Shaping a minibinder against a Collinsella DUF5055 protein

A tyrosine stood out at this site, an aromatic ring on a largely helical surface rich in alanine, glycine and threonine. It belonged to our target, a DUF5055 domain-containing protein from Collinsella.

The target sequence: MAENQMIKFDYNGTTYVLEFDRESAVRAERMYDISMSELQSGKSYLAEALFTAALAKHHPKMKPSTAKTLFDLMEDKVGLYTKLTGMYAAAAGSLLDDPSDEGKAITWSEA

The starting design, an 85-residue minibinder: SDIDFDNPTEEDIKKLVEIAKKDPSKVLKELKKAAKEAGIKINKKVFAPLFALAATIGFYANEPEIDYKALLRQFRKVVKEVKNQ

In silico complex, binder last:
Amino acid sequence: MAENQMIKFDYNGTTYVLEFDRESAVRAERMYDISMSELQSGKSYLAEALFTAALAKHHPKMKPSTAKTLFDLMEDKVGLYTKLTGMYAAAAGSLLDDPSDEGKAITWSEA
Amino acid sequence: SDIDFDNPTEEDIKKLVEIAKKDPSKVLKELKKAAKEAGIKINKKVFAPLFALAATIGFYANEPEIDYKALLRQFRKVVKEVKNQ
């Protein structure tokens, strides 16, 4: 079963949630120039950008400066980036999946 | 493949880092090749962790100091994850 994965952490009495779903994966592209091909580039901005994009689902009003502060404080950045990239790839990979409920599926044809 | 997917070592990470320095987009190809040679079928549940590992190696390959042990730790986690699929 393909499921959205979450990372949770506490800081100063607040619980933060990192997650990607279909909508937040699309938003990552629009807001942060994140894509499957760009993540393969190794560009230095990607780690903080991906972290910030993963916060947006559960913390949509968070200021960018707060996200940067949290990112700077996270331990094991190698493990964090690897896990976040996998969560993004799973969410982004589902964008072209066929409907799971064939009874509600829409058929189409060339005209 | 020159990469031992089942029992990766720091030398395997160094090889992948050198590939990434020339063309980071080729790291995923090498990982997929190594996984297939180890008998792993590449489905969506396997692809995501392989992609994540490739992207991580690509990101850290151009750092002034590369923590090869940290990258190896992630490789081993991915091996365990994909074998549990």

All structures and binding verdicts here were predictions, with no experiment behind them.

The binder approached mainly through its third helix. Its F47 and F51 met target M36, its T56 and F59 met that tyrosine, Y81, and its K44 formed a salt bridge with target D97. The fourth helix added contacts around target V78 and T82. Each step made one mutation in the best design so far.

1. We began with A52V, at a third-helix alanine that rested against target T82 and T85. The predicted verdict on binding: much worsened. The binder could no longer be placed on the target with confidence, which suggested that the two threonines left too little room for a branched side chain.

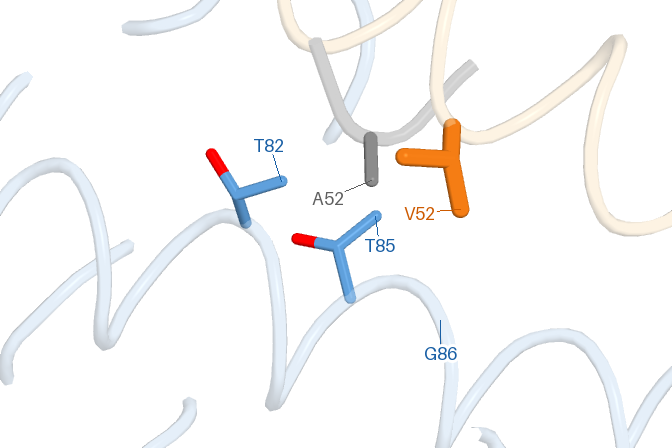
A52V with target T82, T85 and G86, showing the old side chain in gray, the new one in orange and target residues in blue. Dashes in these pictures mark polar contacts in a single prediction; the description keeps to bonds found in a majority of the models.

2. R73P replaced a fourth-helix arginine that only grazed target D76. Next to the best design so far, this variant was predicted to bind worse. The proline made no stable target contact, and binder Q74 lost target T82, although binder N62 gained a hydrogen bond to the backbone of target G42. Proline, lacking a backbone amide hydrogen, probably disturbed the helix.

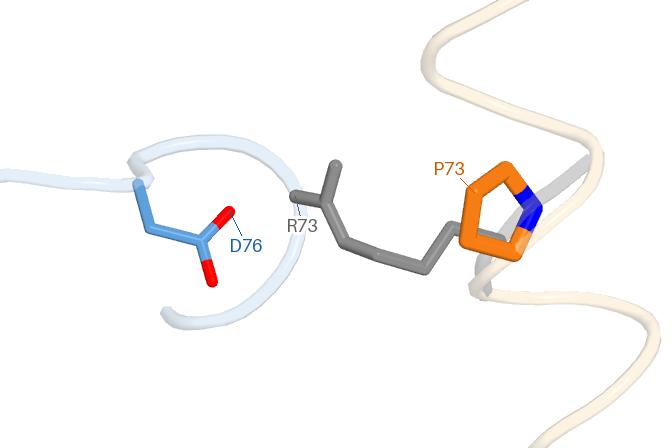
R73P beside target D76.

3. A52T returned to the alanine lying against target T82 and T85. As for this mutation, the modelled binder ended up binding far worse. No reliable arrangement of the complex emerged. Threonine branches next to the backbone just as valine does, so it probably met the same crowding.

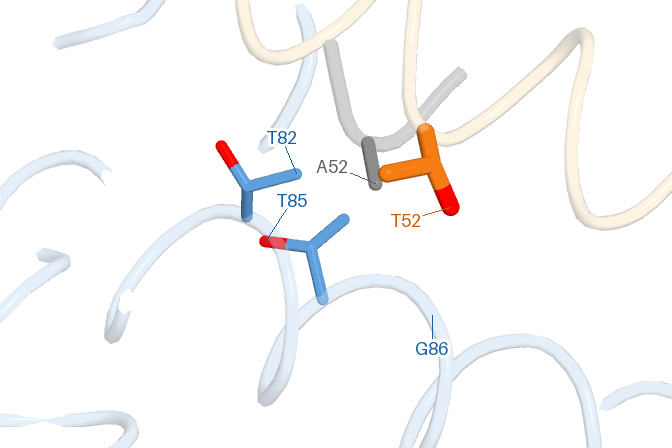
A52T with target T82, T85 and G86.

4. A52K put a long, charged side chain at that same spot facing target T82 and T85. This mutation was expected to weaken the complex greatly. Again the binder found no convincing placement. Lysine is flexible and unbranched, so the simplest reading of all three substitutions was that they were too large.

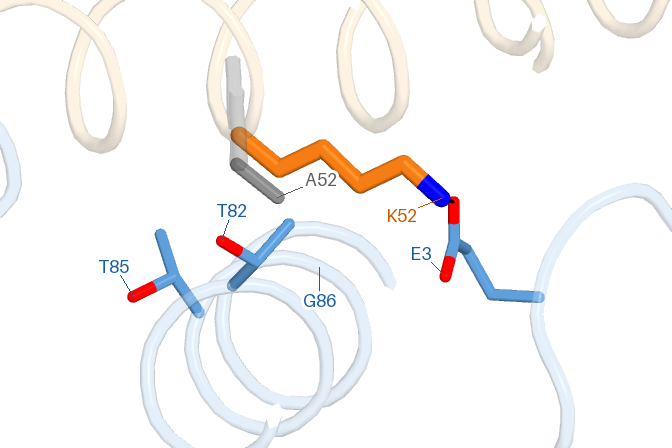
A52K with target E3, T82, T85 and G86.

5. F51W enlarged the third-helix ring that nestled among target M36, L39, Q40, T85 and A89. Per the model, it probably impaired recognition severely. Tryptophan reached target Y88 but gave up Q40. Elsewhere, binder A55 gained target Q40, binder F59 gained target G42, and binder P24 lost target S41. The larger ring seemed to shift how the whole binder sat.

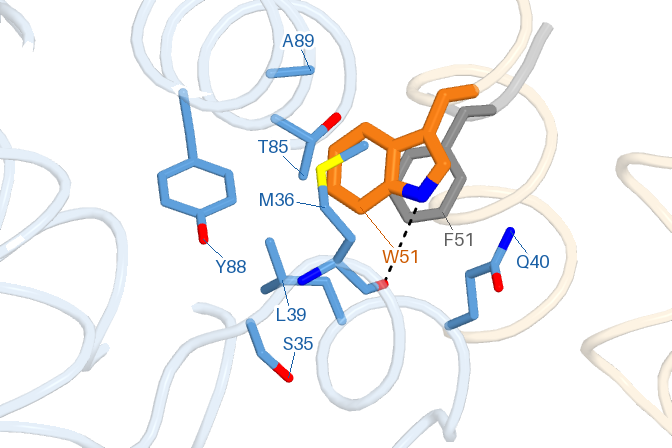
F51W among target M36, L39, Q40, T85, Y88 and A89.

6. A55Y came a helical turn further along, where alanine lightly brushed target L39, Y81 and T85. The computed verdict on binding: sharply worsened. The tyrosine variant yielded no trustworthy complex. Whatever space surrounded the alanine was apparently too small for an aromatic ring.

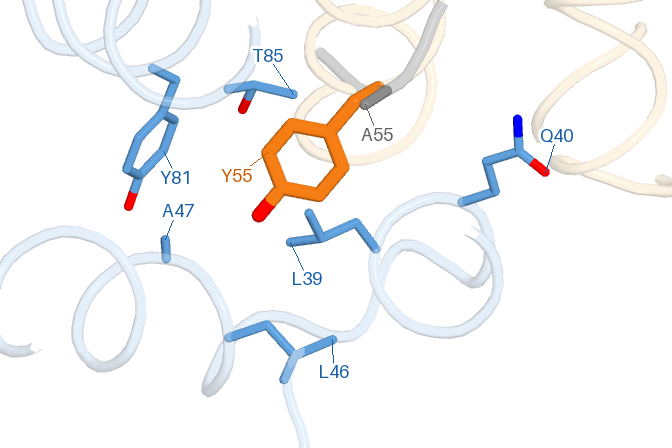
A55Y with target L39, Q40, Y81 and T85.

7. A48M lengthened a third-helix alanine that lay against target A90. Compared with the best design so far, the variant was predicted to bind worse. Methionine touched both A89 and A90 on the target, but its bulk may have kept the two helices from settling closely together.

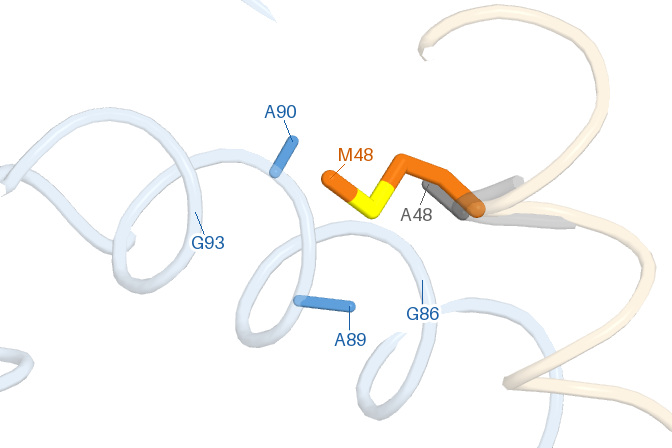
A48M facing target G86, A89, A90 and G93.

8. L53M changed a third-helix leucine that only skimmed target T82. With this mutation, the modelled binder ended up binding about as well as before. Methionine skimmed the same threonine, while binder A70 lost target V78 and binder Q74 lost target G79. One hydrophobic side chain seemed able to stand in for another, and the starting design stayed in place.

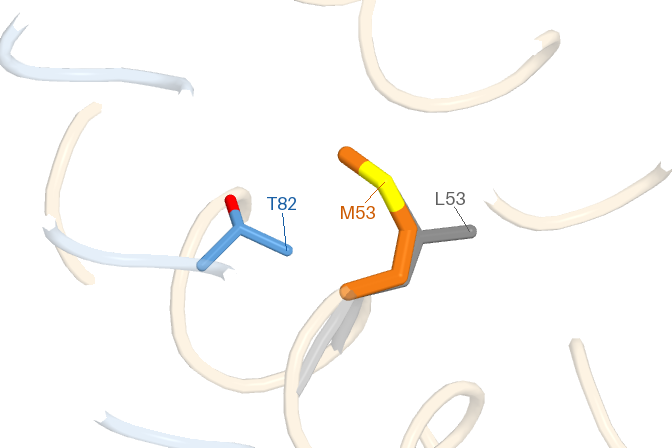
L53M near target T82.

9. Y60L replaced a tyrosine, late in the third helix, that leaned on target V78. This mutation was expected to strengthen the complex, and it was carried forward. Leucine kept the contact with target V78, while binder F59 let go of target K43. A compact aliphatic side chain may have matched the valine better than a large ring with a hydroxyl.

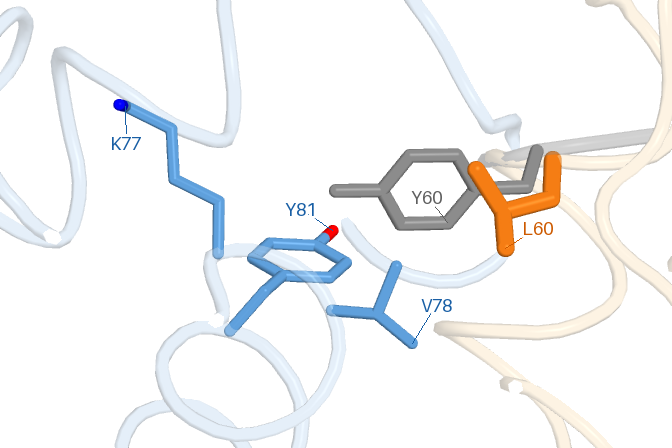
Y60L with target K77, V78 and Y81.

10. A55L revisited an alanine that now sat against target L39. According to the model, it probably impaired recognition a great deal. No dependable binding geometry was found. With both leucine and tyrosine faring so poorly, size looked like the limit here, whether the side chain was aliphatic or aromatic.

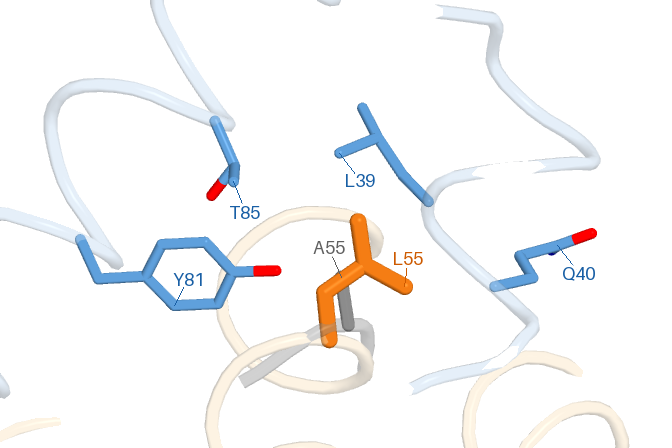
A55L with target L39, Q40, Y81 and T85.

11. T56N altered the third-helix threonine that pressed against target Y81 and hydrogen-bonded to target T82. The predicted verdict on binding: greatly worsened. The binder's position became uncertain. Asparagine can form hydrogen bonds too, but with a different reach and no methyl group, it probably could not do both of threonine's jobs.

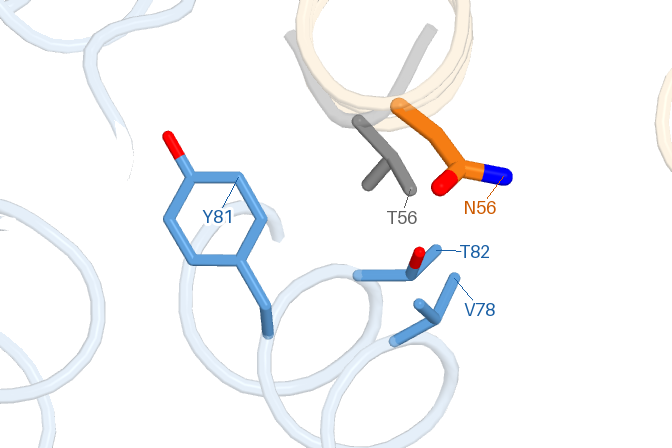
T56N with target V78, Y81 and T82.

12. A48G removed the methyl group that by now touched target A89 and A90. Next to the best design so far, this variant was predicted to bind far worse. Glycine made only glancing contact with target G86 and A89, although binder F59 regained target K43. Lost packing and a less stable helix were both plausible causes. Together with the methionine result, this pointed to alanine as the best-fitting size tried.

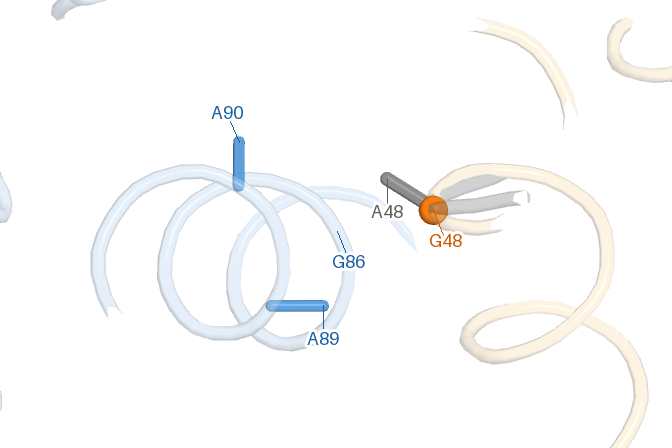
A48G facing target G86, A89 and A90.

13. F51L took away the ring that spanned target M36, L39, Q40, T85 and A89. As for this mutation, the modelled binder ended up binding much worse. Leucine held only target M36 and Q40, and a new contact between binder L28 and target Q40 did not compensate. Phenylalanine appeared to bridge two target helices with a shape that neither leucine nor tryptophan reproduced.

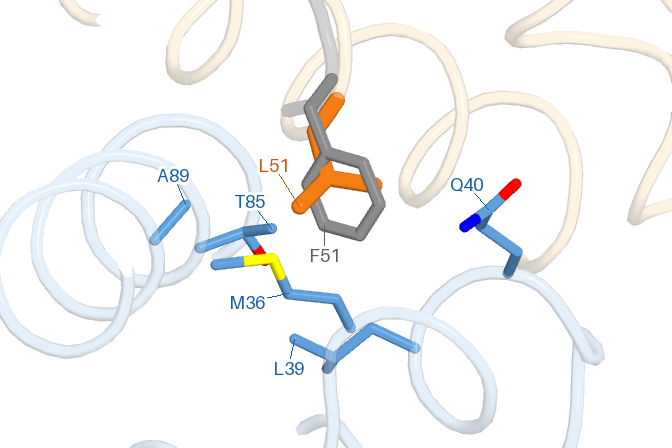
F51L among target M36, L39, Q40, T85 and A89.

14. F59L made the same exchange at the third-helix ring touching target G42, S44, A47 and Y81. It was expected to strengthen the complex, and it joined Y60L in the best design so far. Leucine kept only target Y81, while binder S25 gained a backbone-to-backbone hydrogen bond with target Q40. The smaller side chain may have let the binder settle differently, though its own contacts did not explain the gain.

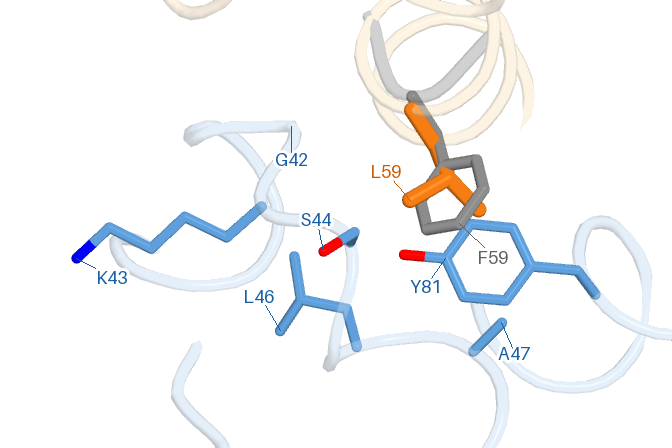
F59L with target G42, S44, A47 and Y81.

15. L53H put a polar ring in place of the leucine at the fringe of target T82. Per the model, it probably impaired recognition badly. Histidine had no lasting target contact; binder A70 lost target V78, and binder L59 gained target S44. That same loss had been tolerated with methionine, so the contacts explained little. Perhaps the binder's own fold needed a hydrophobic residue here.

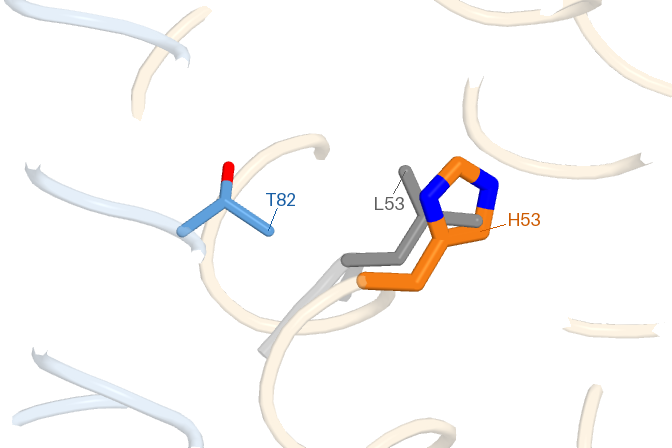
L53H near target T82.

16. G58I added a branched side chain where a third-helix glycine scarcely reached target G42. The computed verdict on binding: improved, and the mutation was kept. Isoleucine packed against target Q40, binder L59 met target G42, and binder N62 hydrogen-bonded to that glycine's backbone. Binder P24 lost target S41, and binder S25 lost its bond to target Q40. Filling space beside the target's loop probably outweighed those losses.

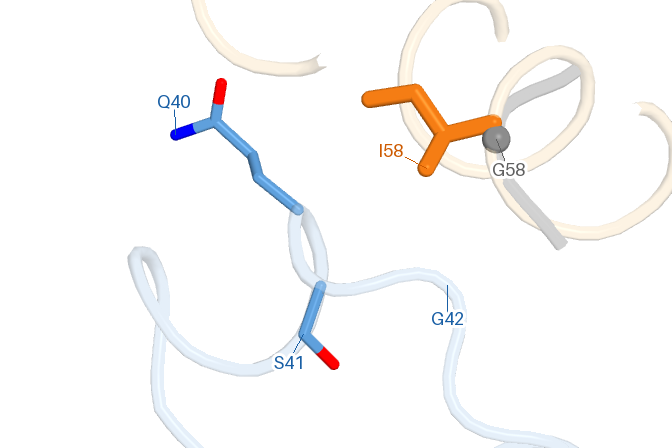
G58I with target Q40, S41 and G42.

17. Q74M changed a fourth-helix glutamine that rested on target T82. Beside the best design so far, the variant was predicted to bind worse. Methionine touched both V78 and T82 on the target, but binder A70 lost its contact with that valine. The new side chain may have displaced a useful neighbour.

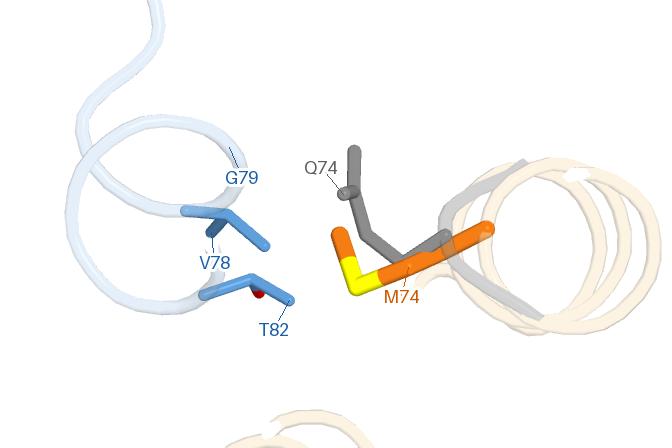
Q74M with target V78, G79 and T82.

18. L59F restored the original ring where leucine touched target G42 and Y81. With this reversal, the modelled binder ended up binding about as well as before, so leucine stayed. Phenylalanine contacted target S44, L46, A47 and Y81, yet the wider footprint brought no clear benefit. Leucine's earlier advantage apparently depended on its surroundings, which now included binder I58.

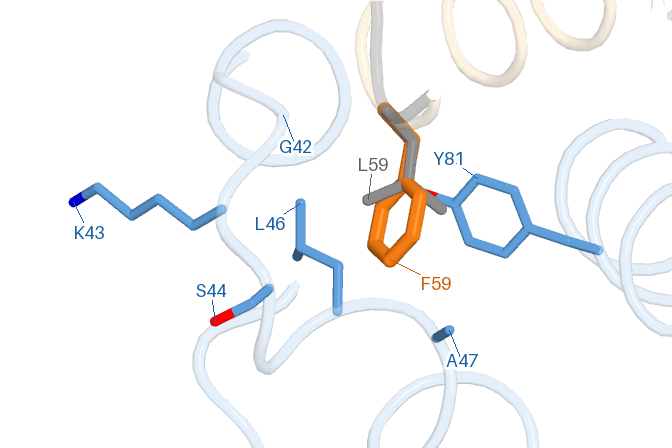
L59F with target G42, S44, L46, A47 and Y81.

The best design overall carried G58I, F59L and Y60L. Its interface was modelled with confidence, and it was predicted to bind far better than the start.

Its sequence: SDIDFDNPTEEDIKKLVEIAKKDPSKVLKELKKAAKEAGIKINKKVFAPLFALAATIILLANEPEIDYKALLRQFRKVVKEVKNQ

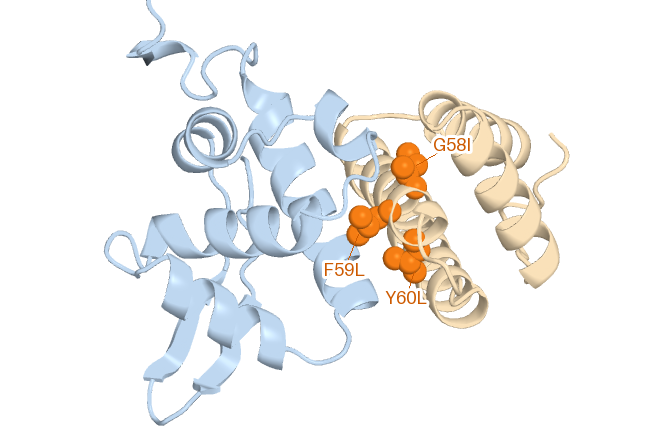
The whole final complex, with the target in pale blue, the binder in pale orange and the side chains changed by G58I, F59L and Y60L as orange spheres.

So what did this target want? The predictions favored a closely fitted helix, with phenylalanine at binder position 51 bridging target M36, L39 and Q40 on one side and T85 and A89 on the other. They favored alanine at binder positions 48, 52 and 55, and threonine at 56 to pack against target Y81 and hydrogen-bond to target T82. The contacts of binder K44 with target D97 and binder F47 with target M36 persisted, but neither position was varied.

The predicted gains came from aliphatic side chains late in that helix: isoleucine at binder position 58 against target Q40, leucine at 60 against target V78, and leucine at 59 against target Y81, where phenylalanine did about as well once I58 was present. In the binder, the predictions argued against extra bulk at 48, 52 and 55, glycine at 48, leucine or tryptophan at 51, histidine at 53, asparagine at 56, proline at 73 and methionine at 74.